Designing a minibinder against a tautomerase cis-CaaD-like protein

The target is a tautomerase cis-CaaD-like domain-containing protein from Pleosporineae.

Target sequence: MPHYMVYHSCDISQQQYQAFASALTKLHCDLFSAPSAFVNITFLPSPSSSSTSTSSPTVHTFVGAHSHPTNFIHAHLRPRGPSNAPKLHTLVTTTMALWSEHIGTDSGRLDDVKALHNVFIFEDLVAGAEQGFVVPRAGGEGEWARENMGEFERREREGDEGMGRLVGELKAKMGE

Starting binder sequence: SPERRRRLLRILARLGRTLAPIRRRAARNADDGNDDEAEDDRKEFKIVLSYYLRAARKYRKESQ

Predicted starting complex, target first:
Amino acid sequence: MPHYMVYHSCDISQQQYQAFASALTKLHCDLFSAPSAFVNITFLPSPSSSSTSTSSPTVHTFVGAHSHPTNFIHAHLRPRGPSNAPKLHTLVTTTMALWSEHIGTDSGRLDDVKALHNVFIFEDLVAGAEQGFVVPRAGGEGEWARENMGEFERREREGDEGMGRLVGELKAKMGE
Amino acid sequence: SPERRRRLLRILARLGRTLAPIRRRAARNADDGNDDEAEDDRKEFKIVLSYYLRAARKYRKESQ
Repeated sequence: MPHYMVYHSCDISQQQYQAFASALTKLHCDLFSAPSAFVNITFLPSPSSSSTSTSSPTVHTFVGAHSHPTNFIHAHLRPRGPSNAPKLHTLVTTTMALWSEHIGTDSGRLDDVKALHNVFIFEDLVAGAEQGFVVPRAGGEGEWARENMGEFERREREGDEGMGRLVGELKAKMGE
Repeated sequence: SPERRRRLLRILARLGRTLAPIRRRAARNADDGNDDEAEDDRKEFKIVLSYYLRAARKYRKESQ
């Protein structure tokens, strides 16, 4: 249900995309007890101005009023109230660790082209729809799962592997 | 290598800075009788530890 926007000026391979996306998805689910099928991660490369693609816009980033390419993450999450703020801090610092494990470095320095230069969390996902389902409020997943389980299972029978994983995750949580 | 060792130490320092507030929060909740919240805090602690130890193992092996 969250959306992580990963903006990057450094080169990232497809293998690194998959490894980071898998690790970040698992981290989110571990921290917030969310189904993995509804964790969204988008990588948005910003090639240099000398990019071979003339149709791609050049991203212009400024830090402290100076032009500097950066790598950064914007995370859009459902609001969970003020008591959630410490867990969001945990998400930030642990996401920085995942970056250093799978993509780049842990320096945070602007002069390190492979550093993760900033991570910002926005608790602004107040409404949405995902895969044709209206997104529940945080904490409303149990009722939402009961209401939609029939449709999840129907899509699973029709070959939707993501719905099959969702059904399995939801049934495991209900058995807890 | 000295650079890999420095990276390992930085990862472990971040681990410590991340875990300390969680531990304090768990203790406060336990002291206040909020047992469900304290257990959730301890689960968070274990989650964080798991991710950082995995990351640290990469640099520990490479620093040998």

All structures and binding outcomes here are computed, not measured.

Binder residue D31, in the first helix, has no steady contact with the target. Is the binder predicted to bind better with D31A? No, about the same. Alanine makes no steady contact either, which probably explains why it matters little. The starting design remains the current lead.

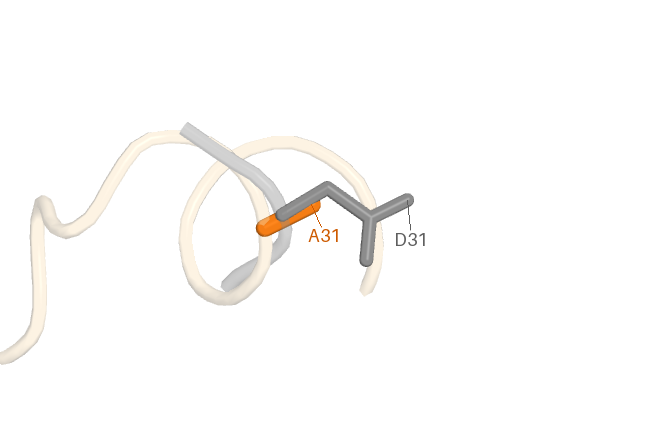
D31A, with no target residue near enough to draw; close-ups show the old side chain in gray, the new in orange and target residues in blue. In every panel, a dashed line is a polar contact in that particular model; the text follows the consensus of the predictions, so the two can differ.

In the binder's second helix, Y52 rests against target T94 and A97 and hydrogen-bonds to the backbone of T93. Would the Y52K mutant bind better or worse than the current lead? Far worse, by prediction. The binder can no longer be placed reliably, perhaps because a charge is poorly suited to this uncharged patch.

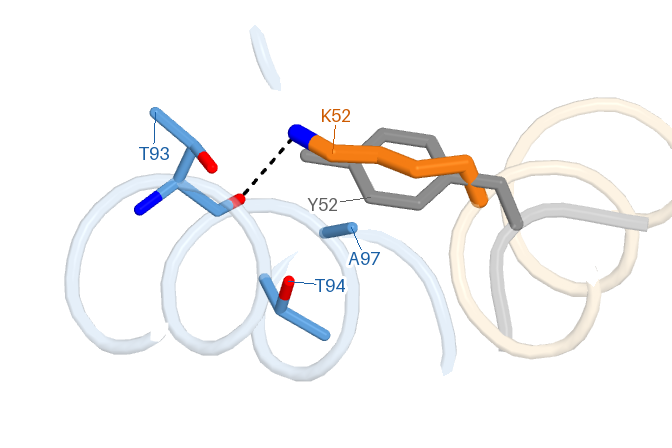
Y52K beside target T93, T94 and A97.

On the same helix, D40 forms a salt bridge with target K87, while E44 touches target K87 and T90 and hydrogen-bonds to the latter. Does combining D40F and E44Q cost any predicted binding? Yes, a great deal. The bound arrangement becomes uncertain. Removing both negative charges near K87 may be responsible, though the two effects cannot be separated.

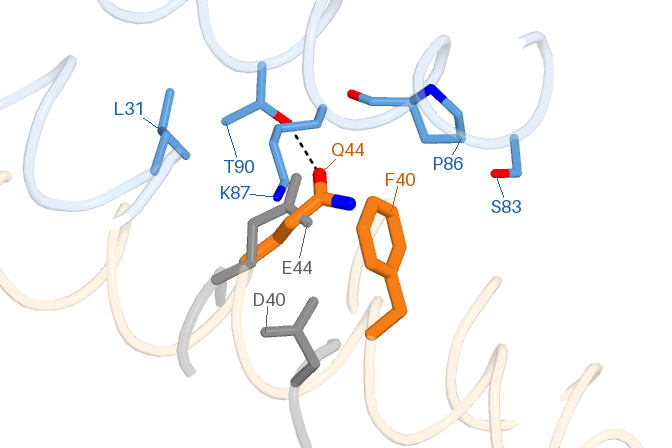
D40F and E44Q with target L31, S83, P86, K87 and T90.

The binder's I22, in the first helix, only grazes target T90. Is binding expected to improve with I22M? No, it is far worse. No dependable model of the complex emerges, and so faint an original contact does not explain the loss.

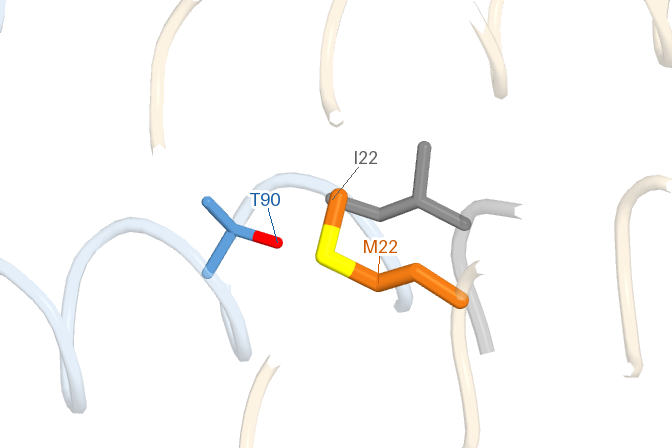
I22M near target T90.

First-helix R25 lies against target P86, and the binder's E44 meets target K87 and T90. Would a mutant with R25H and E44S bind better or worse than the current lead? Worse, as modelled. Its position on the target is unclear. The shorter side chains may fail to reach their partners, but neither can be singled out.

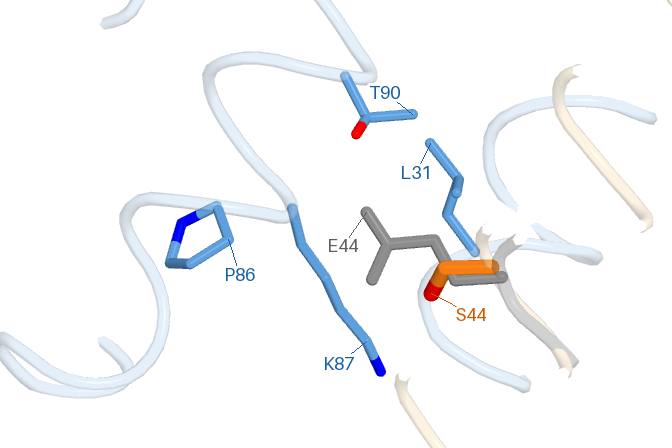
E44S with target L31, P86, K87 and T90.

Y52L replaces the binder tyrosine that contacts target T94, A97 and the backbone of T93. Does it cost anything in binding? No, predicted binding gains greatly, and this mutant becomes the current lead.

Leucine itself has no steady target contact, but the first helix engages differently. Binder I11 now meets target S100 and E101, and binder R14 trades target T93 for A97. Binder R7 loses its hydrogen bond to the backbone of target G104, and binder R10 its salt bridge with target D106. A smaller nonpolar residue may let the helices settle better, without the charge that lysine brings.

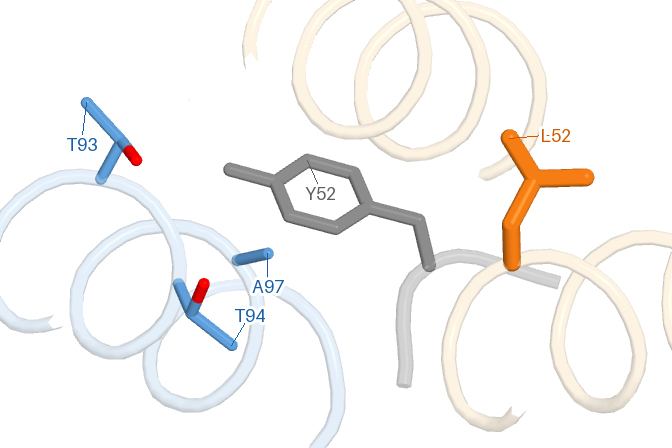
Y52L beside target T93, T94 and A97.

In the binder's first helix, R14 now touches target M96, A97 and D106, forming a salt bridge with the last. Does the binder bind better with R14L? No, the prediction is about the same. Leucine keeps those neighbors and adds target T93, so nonpolar packing may offset the lost charge pair. The change is not kept.

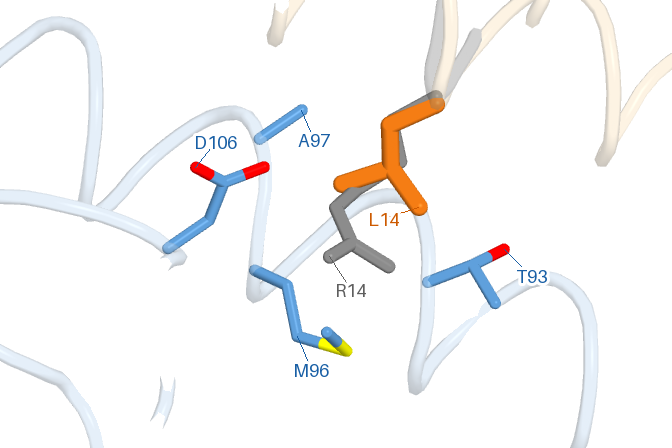
R14L among target T93, M96, A97 and D106.

I22F puts an aromatic ring where the binder's isoleucine brushes target T90. Would this mutant bind better or worse than the current lead? It is predicted to bind far worse, with no trustworthy placement. Since methionine also fares badly, the site may need isoleucine's compact, branched shape.

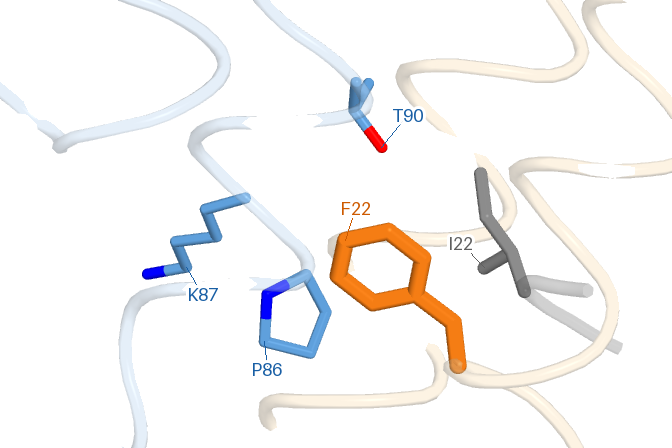
I22F near target P86, K87 and T90.

The binder's I47, in the second helix, sits against target D30 and L31. Does I47K cost any binding? Yes, the computed loss is large, and the new contacts cannot be trusted. Although lysine could in principle pair with D30, nonpolar contact with L31 probably matters more.

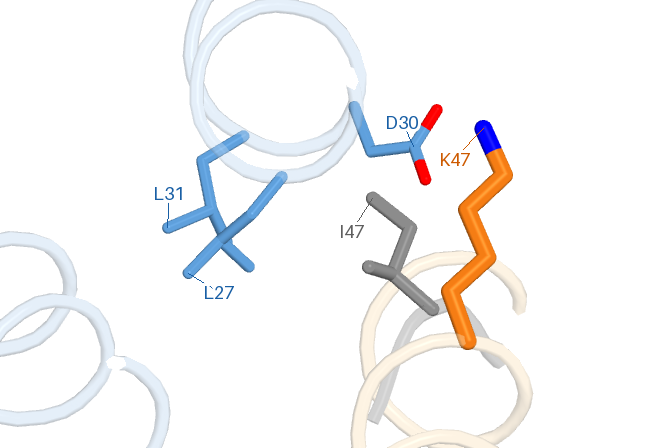
I47K with target L27, D30 and L31.

R25A trims away the binder side chain that leans on target P86. Is the binder predicted to bind better? No, far worse. Alanine makes no lasting contact with the target, suggesting that arginine's long reach helps secure this end of the interface.

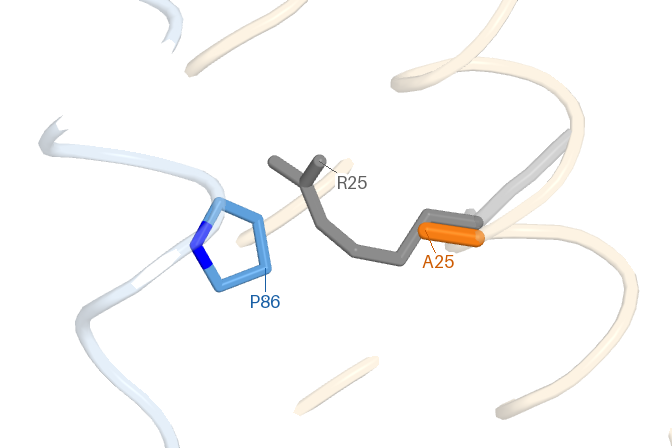
R25A opposite target P86.

In the second helix, binder I47 touches target D30 and L31. Binder Y51 touches target L27, T94 and L98 and hydrogen-bonds to the L27 backbone. Would a mutant with I47V and Y51F bind better or worse than the current lead? Better, by prediction, and both changes are carried forward.

Valine keeps the same partners, while phenylalanine gives up the hydrogen bond and lies against target K26, L27 and L98. A fully nonpolar ring may suit these leucines, but either change could account for the gain.

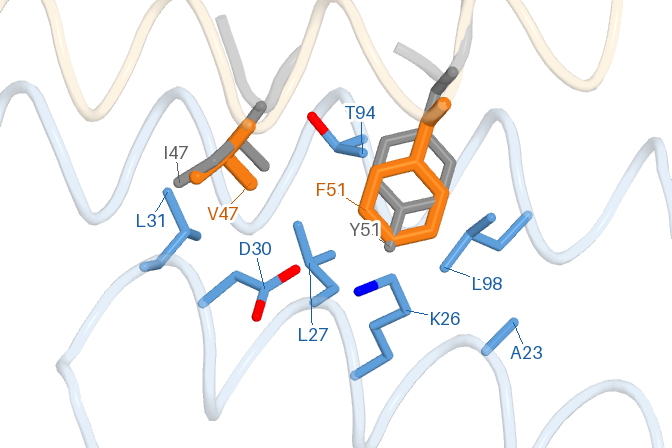
I47V and Y51F with target K26, L27, D30, L31, T94 and L98.

F51H alters the binder ring now lying against target K26, L27 and L98. Does it cost anything? Yes, predicted binding is lost. Histidine touches target L27 and T94 but no longer K26 or L98. Its smaller, more polar ring probably covers the hydrophobic patch less well.

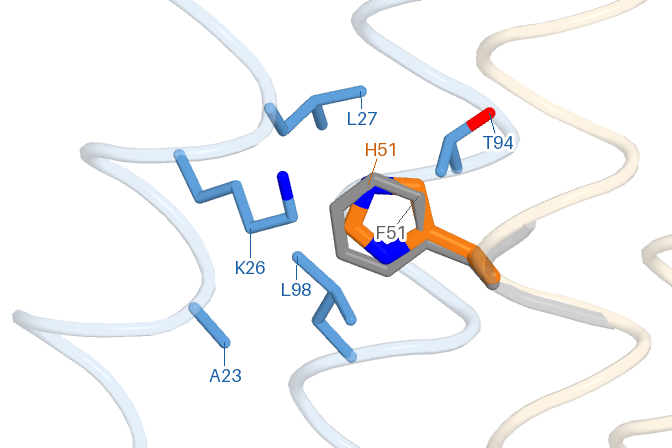
F51H with target A23, K26, L27, T94 and L98.

The binder's E44 still contacts target K87 and hydrogen-bonds to target T90. Is binding expected to improve with E44W? No, it is worse.

Tryptophan retains those interactions and also reaches target L31 and P86, but the binder shifts. Its R7 picks up target D106 and S107, while its I11 leaves target S100 and E101 and its R14 leaves target M96. The bulky ring seems to gain local contact at the expense of the fit elsewhere.

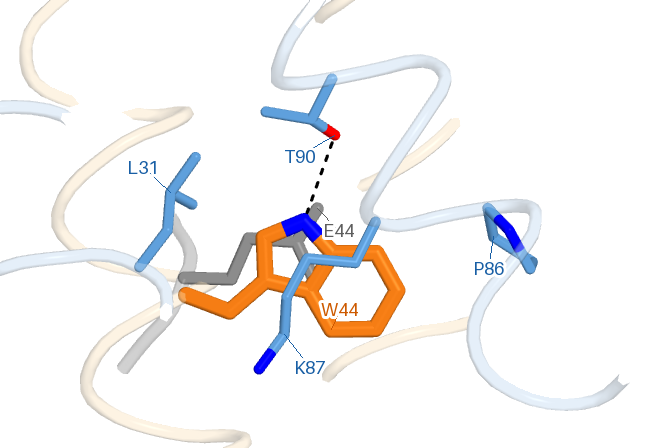
E44W among target L31, P86, K87 and T90.

In the first helix, binder I11 rests on target S100 and E101. Would the I11V mutant bind better or worse than the current lead? It is predicted to bind better, and becomes the current lead. Valine keeps both partners, and binder I22 now settles against target T90. One carbon fewer may let the helix lie closer along the target.

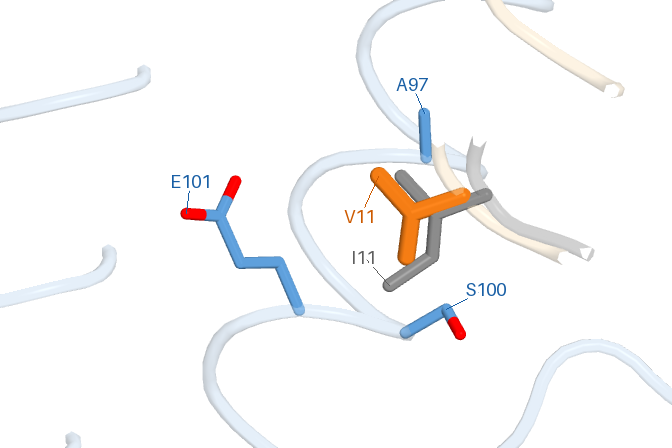
I11V beside target A97, S100 and E101.

A helical turn earlier, binder R7 touches target S100. Does R7I cost any binding? No, computed binding holds, though the change is not adopted. Isoleucine still touches S100, and binder R4 gains a hydrogen bond to the backbone of target E101. A positive charge at position 7 appears dispensable.

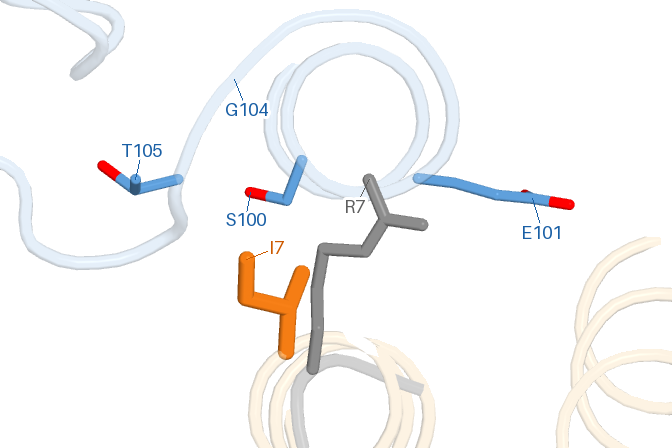
R7I near target S100, E101, G104 and T105.

F51K puts lysine in place of the binder ring that meets target K26, L27 and L98. Is the binder predicted to bind better? No, worse. Lysine hydrogen-bonds to the backbone of target A23 and keeps only L27 of the old partners. As with histidine, lost hydrophobic coverage is the likely cause.

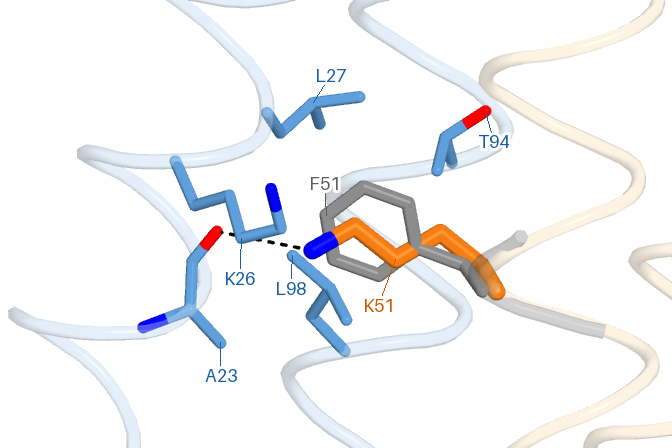
F51K with target A23, K26, L27, T94 and L98.

The binder's V48, in the second helix, is just within reach of target T90 and T94. Would the V48L mutant bind better or worse than the current lead? Worse, as modelled. Leucine contacts both threonines more fully, but binder T18 loses its packing against target T93, as does binder I22 against target T90. The extra bulk may prop the first helix away.

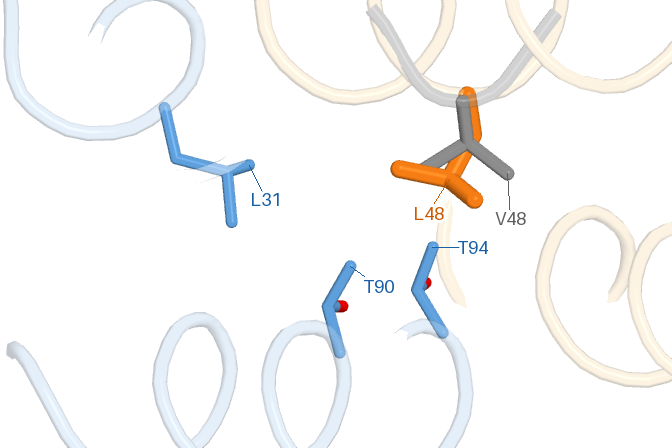
V48L beside target L31, T90 and T94.

The best design carries I11V, I47V, Y51F and Y52L. It is predicted to bind far better than the start, with a confidently modelled interface.

Final binder sequence: SPERRRRLLRVLARLGRTLAPIRRRAARNADDGNDDEAEDDRKEFKVVLSFLLRAARKYRKESQ

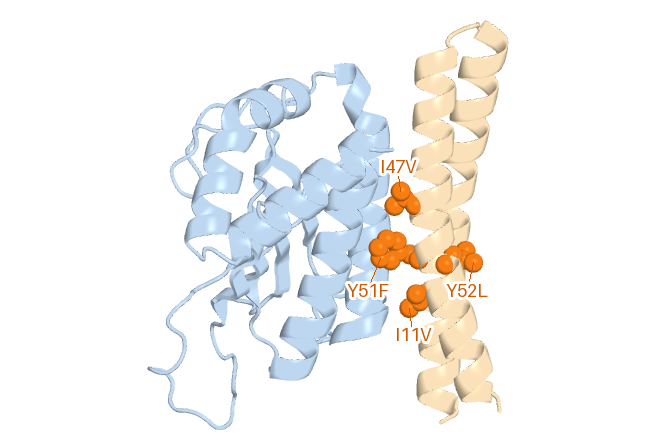
The final complex, with the target pale blue, the binder pale orange and side chains that differ from the start as orange spheres.

Against this target, the predictions favor two closely seated helices with modest nonpolar side chains. On the binder's first helix, they favor valine at 11 against target S100 and E101, isoleucine at 22 against target T90, and a long arginine at 25 reaching target P86. Binder L15 touches target A97 and binder T18 hydrogen-bonds to target T93, though neither is varied. Positions 7 and 14 each accept arginine or the branched nonpolar residue tried.

On the second helix, they favor leucine at 52, and valine at 47 together with phenylalanine at 51 to cover target L27, L31 and L98. Charged residues flank this patch: binder D40 and E44 face target K87, and binder R54 and K58 form salt bridges with target E101. The predictions argue against lysine at 47, 51 or 52, histidine at 51, shortening R25, removing both acids near K87, and larger side chains at 22, 44 or 48, even where these add local contacts.